# A minibinder against a bacterial peptidyl-prolyl cis-trans isomerase

A tryptophan on a short helix marks this site on a bacterial peptidyl-prolyl cis-trans isomerase, beside a pocket lined with phenylalanine and methionine. Every structure and binding effect described here was predicted by computation, and none was measured.

Target sequence: MPTTATINTPKGTIEIELFAEDCPETVGNWVKLAKDGFYDGLKFHRVIADFMIQGGCPLGTGTGDPGYKFDDEPSALAKKHTGPGILSMANAGPNTNGSQFFITHVACPWLDGKHGVFGKVTSGQNVVDTIAQGDTMDKVTINEG

Starting binder, 78 residues: QESLEEIIKRILKENFPVASEEELEQIYKIFYKNRKQIKREYGLENLKYLEEDTLSRKEVKYFKGLFANIAFYYLINQ

Modelled complex:
Amino acid sequence: MPTTATINTPKGTIEIELFAEDCPETVGNWVKLAKDGFYDGLKFHRVIADFMIQGGCPLGTGTGDPGYKFDDEPSALAKKHTGPGILSMANAGPNTNGSQFFITHVACPWLDGKHGVFGKVTSGQNVVDTIAQGDTMDKVTINEG
Amino acid sequence: QESLEEIIKRILKENFPVASEEELEQIYKIFYKNRKQIKREYGLENLKYLEEDTLSRKEVKYFKGLFANIAFYYLINQ
């Protein structure tokens, strides 16, 4: 039974499959933050057309973290940014994962091996493609089965 | 005379030596599409000639460093 997430935004709903079996550390971190309400009300603070939408910063500036960082998970780094709707960890270099993540508009092969991929959009890519900088994640809900 | 596109791609290749030509082209297209946002974020709204090949030699040297940092910001460091 796959672990999934729902992100509610002013532009609609994004549904995501999380690769919990392959990427237990990366998914586990993101799920814990989501269940704690950490992402609720945070915005997509960095949106770059034809590239990706980025969020999950508690400060809304890109400079925030959840109070800790964790190492790159090899299984997540091995996954590739193959198309739209790839859910991947933002970072500031090797072994600096925190709470920030991005969702791709398009394939981003230049990021392969540098950012840990831990999920994919299963519904709502049209919402991802219409998110503007500053749009909020009104609620992030985890469904484990 | 080197175009702005050629300058940016050369800087990107120097900093991404393993990038394919197709990847460099995609990276440039992303930069170009977002250039107004980039100008705003870096306080460059008054630098209208970023879209033209009218730069002096001192301006070219200055903007090569700036463009390399912009490319890294938007393409590597998330």

The binder's second helix initially lay across the target's Trp110 and Val47–Phe51 stretch, while its C-terminal tail reached toward Arg46 and His115. Each candidate was compared with the reference, the best design up to that point. Throughout, edited residues are the binder's and their contact partners are the target's.

## The second helix and the Val47–Phe51 stretch

The first candidate changed Asn34 to Arg. The asparagine had packed against Ile48 and Ala49 and hydrogen-bonded to the Ala49 backbone. Under this edit, predicted affinity moved downward, and the binder could not be placed reliably. A long, charged side chain probably fitted poorly where a short amide had reached the backbone.

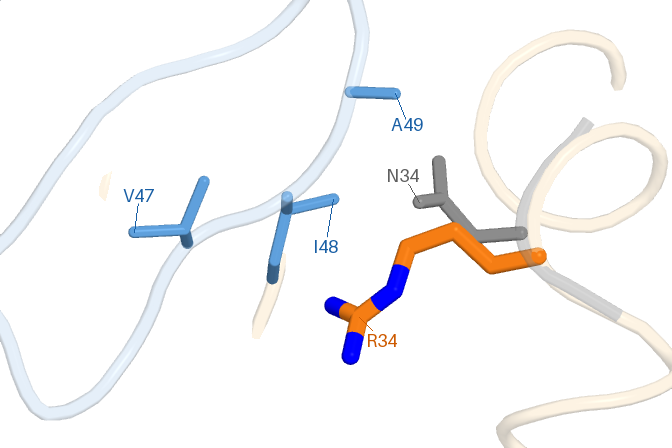
Asn34 to Arg, overlaid on the reference pose near Val47, Ile48 and Ala49, with the old side chain gray, the new one orange and target residues blue. The close-ups each come from a single predicted structure, whose polar contacts are dashed; some don't hold up in repeat predictions, and the text doesn't count them.

Glu41 to Arg reversed the charge of a residue that only grazed Gln133. Modelled binding dropped, and no dependable pose emerged. So marginal a contact did not explain the loss.

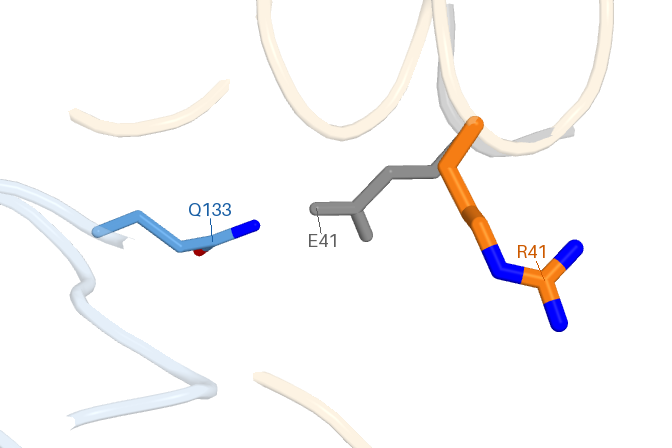
Glu41 to Arg, overlaid on the reference pose near Gln133.

Gln37 to Leu was paired with Tyr73 to Glu. The glutamine had hydrogen-bonded to Gln133 and the Val47 backbone, whereas the tyrosine merely brushed Arg46. With both in place, the binder was expected to bind worse, and its position was uncertain. Leucine cannot make side-chain hydrogen bonds, although either edit could have been responsible.

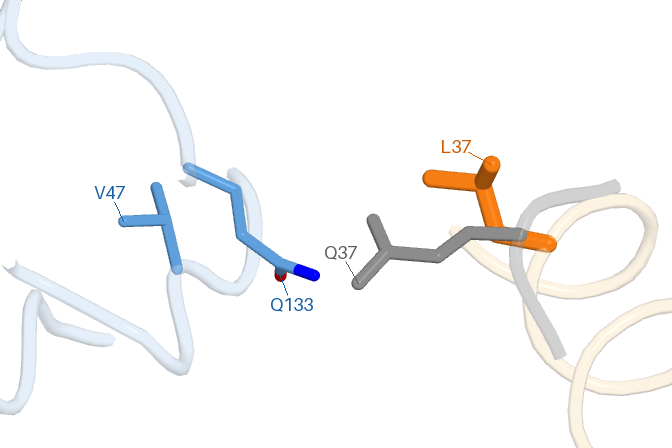
Gln37 to Leu, with the target's Val47 and Gln133.

Another candidate combined Glu23 to Gln, Asn34 to Asp and Leu75 to Val. Glu23 had rested on Pro109, Asn34 had gripped Ile48 and Ala49, and the Leu75 backbone had bonded to Trp110. The predicted outcome was a loss of affinity, with no trustworthy pose. Aspartate lacks asparagine's hydrogen-bond donor, one possible cause among the three edits.

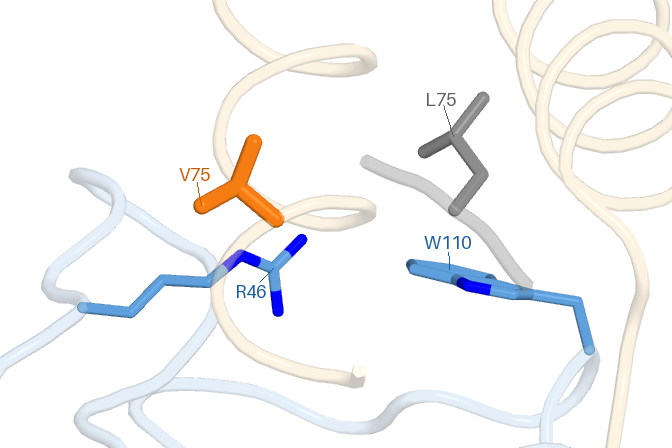
Leu75 to Val, overlaid on the reference pose near Arg46 and Trp110.

Ile30 to Lys replaced a side chain packed against Phe51 and Trp110. The model indicated impaired engagement and left the pose unresolved. Burying a charge against these aromatic rings was probably costly.

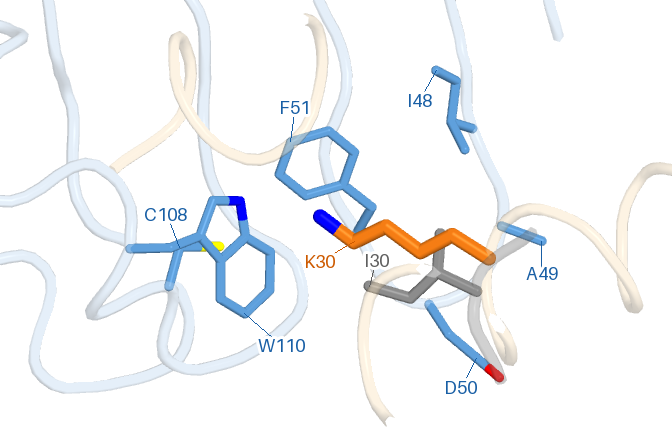
Ile30 to Lys, overlaid on the reference pose near Asp50, Phe51 and Trp110.

## The tail and the helices beside it

Ser3 to Thr, Leu55 to Val and Ile76 to Lys came together. Of these, only Ile76 had a steady contact, a backbone hydrogen bond to His115. Under the three edits, computed affinity fell and the placement became unreliable. A charge near the pocket may have been unwelcome, but effects on the binder's fold could not be excluded.

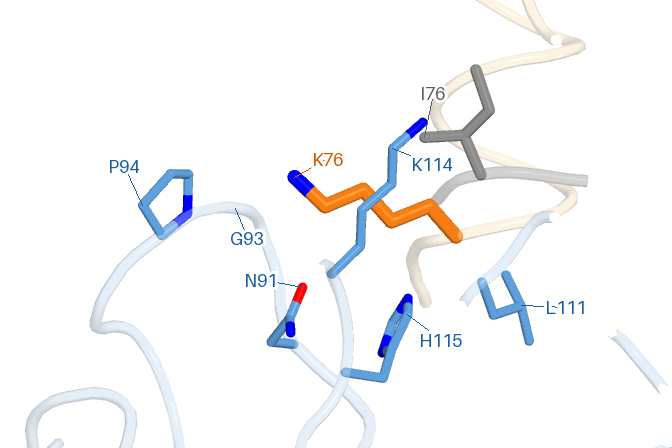
Ile76 to Lys, with the target's Asn91, Leu111, Lys114 and His115.

Ile30 to Leu and Tyr74 to Phe altered residues that had packed, respectively, on Phe51 and Trp110 and on Ile48. Modelled binding held about steady, though without a convincing pose, and the reference was kept. Both edits preserved hydrophobic bulk, but their separate effects could not be read.

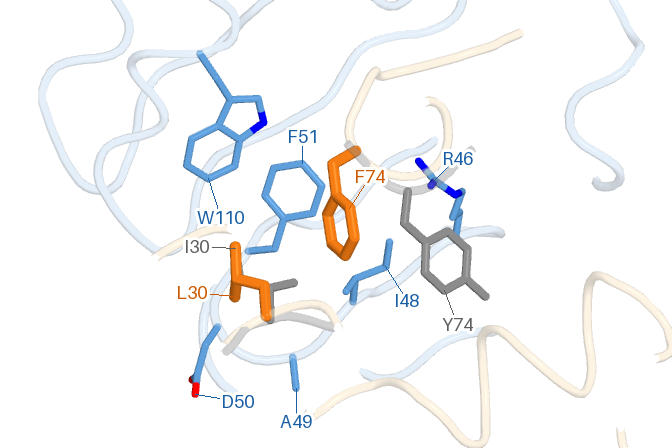
Ile30 to Leu and Tyr74 to Phe, with the target's Ile48, Phe51 and Trp110.

Gln78 to Asn shortened the terminal residue, which had hydrogen-bonded to Arg46, bonded through its backbone to Gln54, and packed on Phe51, Ala90 and His115. This candidate was predicted to bind about as well and was not adopted. Asn78 kept the Arg46 bond, packed on Phe51, Met52, Phe102 and Leu111, and made a backbone bond to His115, apparently an even exchange.

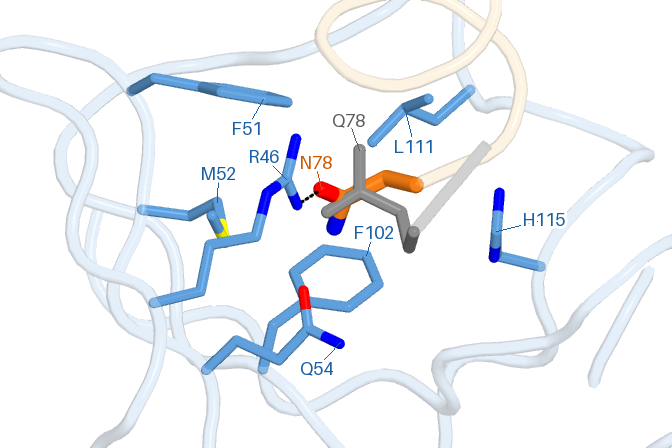
Gln78 to Asn, with the target's Arg46, Phe51, Met52, Phe102, Leu111 and His115.

Gln37 to Ile removed the amide that had bonded to Val47 and Gln133. The prediction was a loss of affinity, and no secure pose was found. Made alone, this edit suggested that the position needed hydrogen bonding more than hydrophobic bulk.

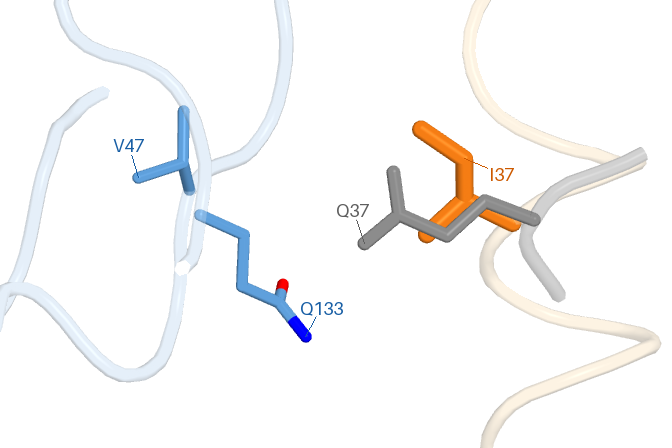
Gln37 to Ile, with the target's Val47 and Gln133.

Lys33 to Arg accompanied Gln37 to Met. Lys33 had packed along Ala49 and Asp50, forming a salt bridge with the latter, and Gln37 had bonded to Val47 and Gln133. Engagement was expected to be impaired, and the pose was uncertain. Arginine retained the charge, so loss of the Gln37 amide was the simpler, though unproven, explanation.

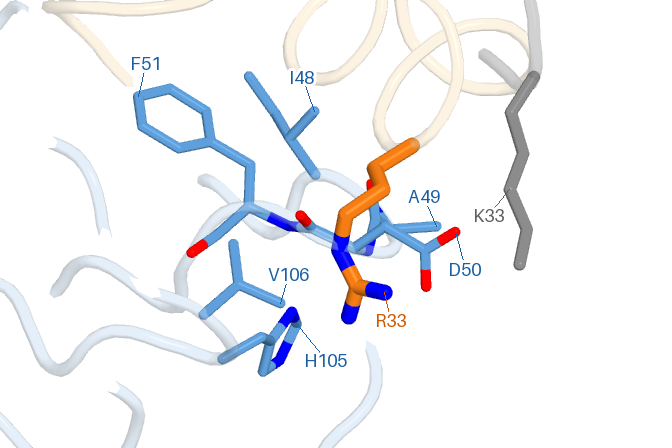
Lys33 to Arg, overlaid on the reference pose near Ala49, Asp50 and Phe51.

Ala68 to Ser changed a third-helix residue with no lasting target contact. Predicted affinity hardly moved, and the edit was left behind. The serine also stayed clear of the target, consistent with a neutral result, although the binder's Phe16 now touched Trp110.

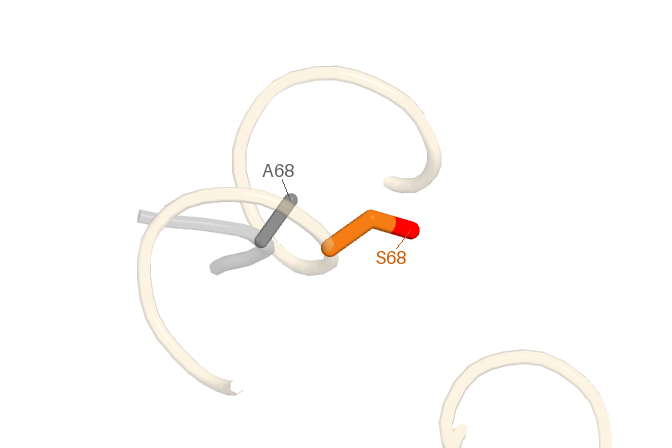
Ala68 to Ser, with no target residue close enough to be drawn.

## The third helix and the Phe51 pocket

Tyr74 to Phe, now alone, removed the hydroxyl from a ring that had packed on Ile48. Modelled binding rose, and this candidate became the reference. The pose shifted: Phe74 packed on Phe51 and made a backbone bond to Trp110, which the binder's Leu75 lost. The binder's Phe16 also reached Trp110, its Ile30 reached Asp50, and its Tyr73 took up Ile48. The less polar ring probably suited this hydrophobic surface, and Leu30 may have masked the benefit earlier.

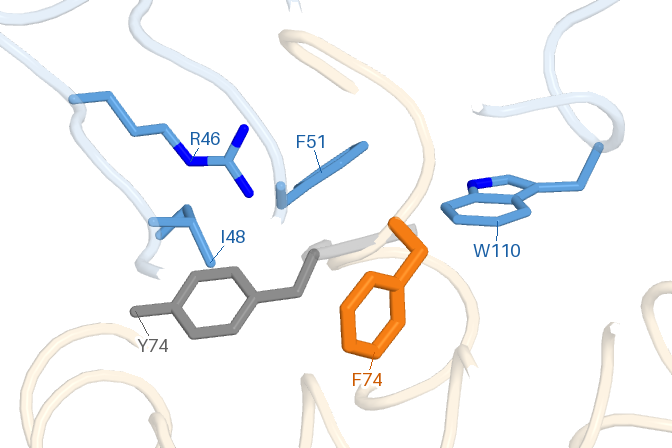
Tyr74 to Phe, with the target's Arg46, Ile48, Phe51 and Trp110.

Ile27 to Gln was combined with Asn77 to Pro. Ile27 had packed on Trp110, while Asn77 had only skimmed pocket residues including Arg46, Gln54 and Asn91. With these edits the binder was predicted to bind better, and both were carried forward. Gln27 still lay on Trp110. Pro77 packed against Phe51, Met52, Ala90, Phe102, Leu111 and His115, with a backbone-to-backbone bond to Asn91. Nearby, the binder's Phe74 moved from Phe51 to Ile48, displacing Tyr73, and its Leu75 and Gln78 regained backbone bonds to Trp110 and Gln54. Proline plausibly suited the pocket of an enzyme that acts on prolyl bonds, although its contribution was not isolated.

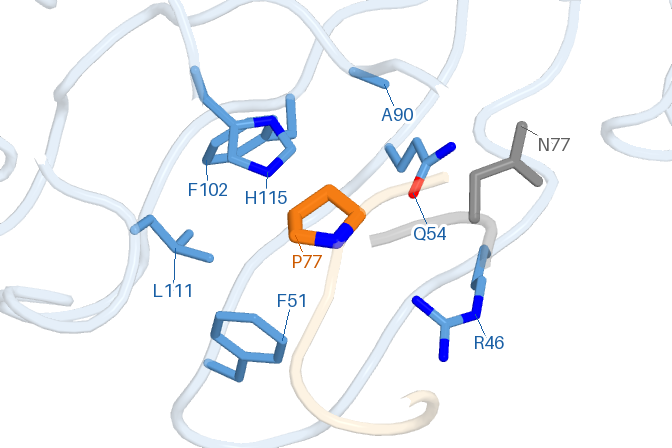
Asn77 to Pro, with the old binder overlaid on the new pose, near Arg46, Phe51, Phe102, Leu111 and His115.

Leu75 to Glu and Pro77 to Ser followed. Leu75 had packed on Phe51 and Trp110 besides making its backbone bond, and Pro77 had filled the pocket. The computed outcome was a loss of affinity. Glu75 and Ser77 made only backbone bonds, to Arg46 and Gln54 respectively, and neighbouring contacts rearranged. Lost hydrophobic packing at either position or both was the likely cause.

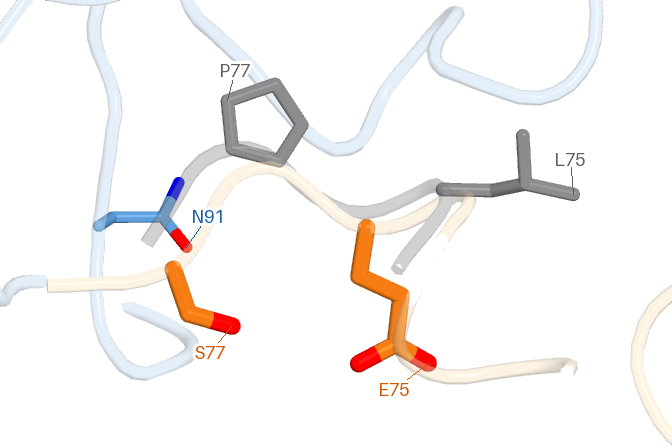
Pro77 to Ser and Leu75 to Glu, with the old binder overlaid on the new pose, near Asn91.

Lys33 to Phe, Gln37 to Asn and Gln78 to Lys were made together. Lys33 had paired with Asp50, Gln37 now barely reached Val47, Ile48 and Gln133, and the Gln78 backbone bonded to Gln54. Predicted engagement was severely impaired, with no credible pose. Removing the salt bridge and bringing a positive charge toward Arg46 could each have contributed.

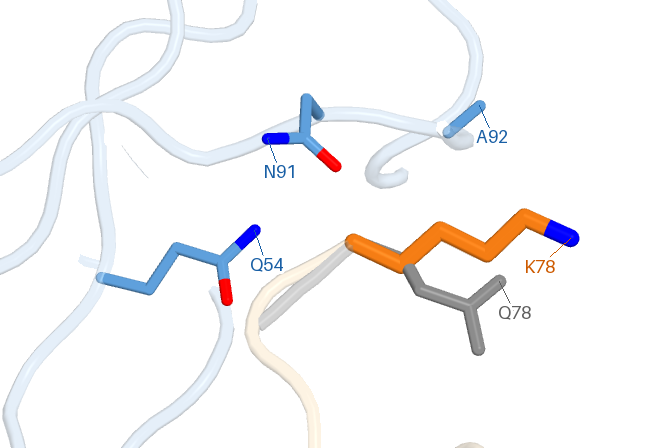
Gln78 to Lys, with the target's Gln54, Asn91 and Ala92.

## The rim around Trp110 and Leu111

Phe31 to Leu came with Ile76 to Thr. Phe31 had no steady target contact, and Ile76 lightly touched Arg46, Phe51, Leu111 and His115. Under these edits, predicted affinity moved upward, and both entered the reference. Leu31 remained off the interface, Thr76 grazed Phe51 and Leu111, and the binder's Gln78 gained packing on Asn91. Such small changes did not clearly explain the gain.

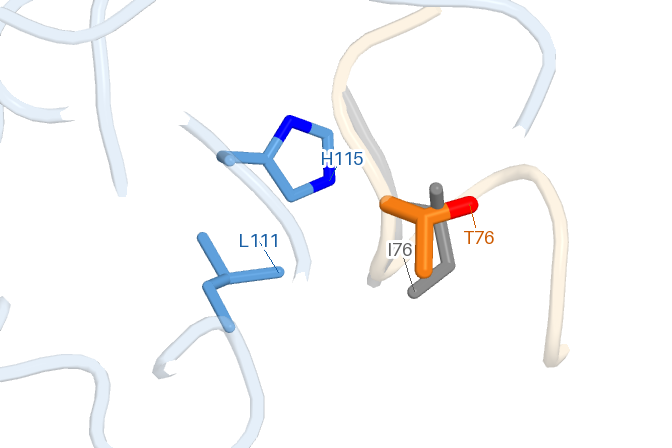
Ile76 to Thr, with the target's Leu111 and His115.

Arg10 to Glu, Gln26 to Lys and Leu47 to Thr formed the next candidate. Only Gln26 had engaged the target, packing on Trp110 and hydrogen-bonding to the Ala107 backbone. Modelled binding rose, and all three edits were kept. Lys26 preserved both interactions, as its long chain and terminal donor would allow, and the binder's Glu23 gained contact with Trp110. Glu10 and Thr47 stayed away from the target, and no single edit could be credited.

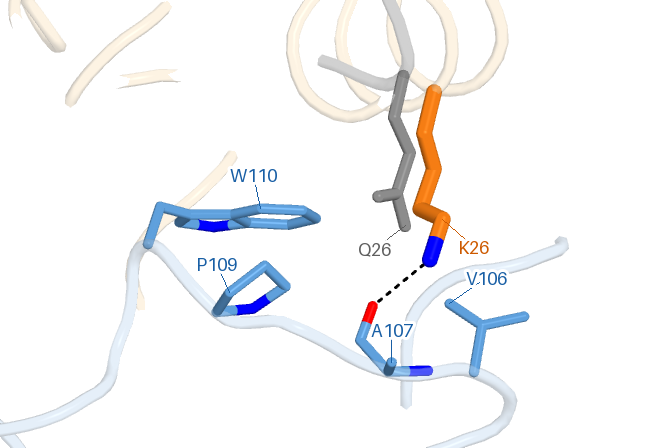
Gln26 to Lys, with the target's Val106, Ala107, Pro109 and Trp110.

Glu23 to Arg was paired with Pro77 to Ser. Glu23 had packed on Pro109 and Trp110, while Pro77 had sat against Phe51, Met52, Phe102 and Leu111 and bonded to the Asn91 backbone. With these edits, the binder was expected to bind far worse and could not be positioned reliably. Both Ser77 candidates therefore pointed to the proline's importance, though each carried another edit.

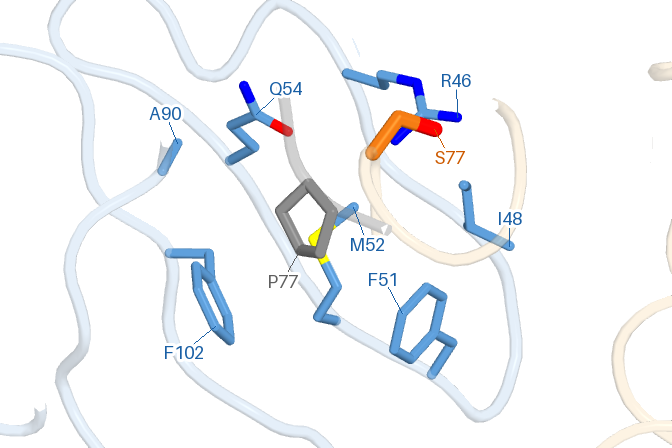
Pro77 to Ser, overlaid on the reference pose near Arg46, Phe51, Met52 and Phe102.

## What the target wants from a binder

The best design carried Arg10 to Glu, Gln26 to Lys, Ile27 to Gln, Phe31 to Leu, Leu47 to Thr, Tyr74 to Phe, Ile76 to Thr and Asn77 to Pro. It was predicted to bind far better than the starting design, through a confidently modelled interface.

Final sequence: QESLEEIIKEILKENFPVASEEELEKQYKILYKNRKQIKREYGLENTKYLEEDTLSRKEVKYFKGLFANIAFYFLTPQ

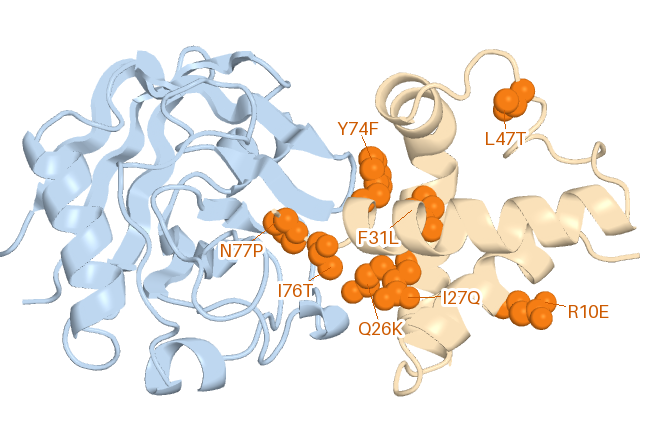
The final complex, with the target pale blue, the binder pale orange and the side chains that differ from the start as orange spheres.

The predictions favored proline at binder position 77, seated against the target's Phe51, Met52, Phe102 and Leu111. They preferred phenylalanine to tyrosine at 74, near Ile48, and retained hydrophobic side chains at 30 and 75 against Trp110. That tryptophan was further covered by the binder's Phe16, Glu23, Lys26 and Gln27, so its edge accepted long polar side chains.

Along the target's Val47–Asp50 stretch, the favored pattern was polar: asparagine at binder position 34 and glutamine at 37 bonding to the backbone, with lysine at 33 facing Asp50. The clearest edits to avoid, each predicted to weaken binding alone, were lysine at 30, arginine at 34 or 41, and isoleucine at 37. Serine at 77 and glutamate at 75 were also disfavored, though only in combination with other edits.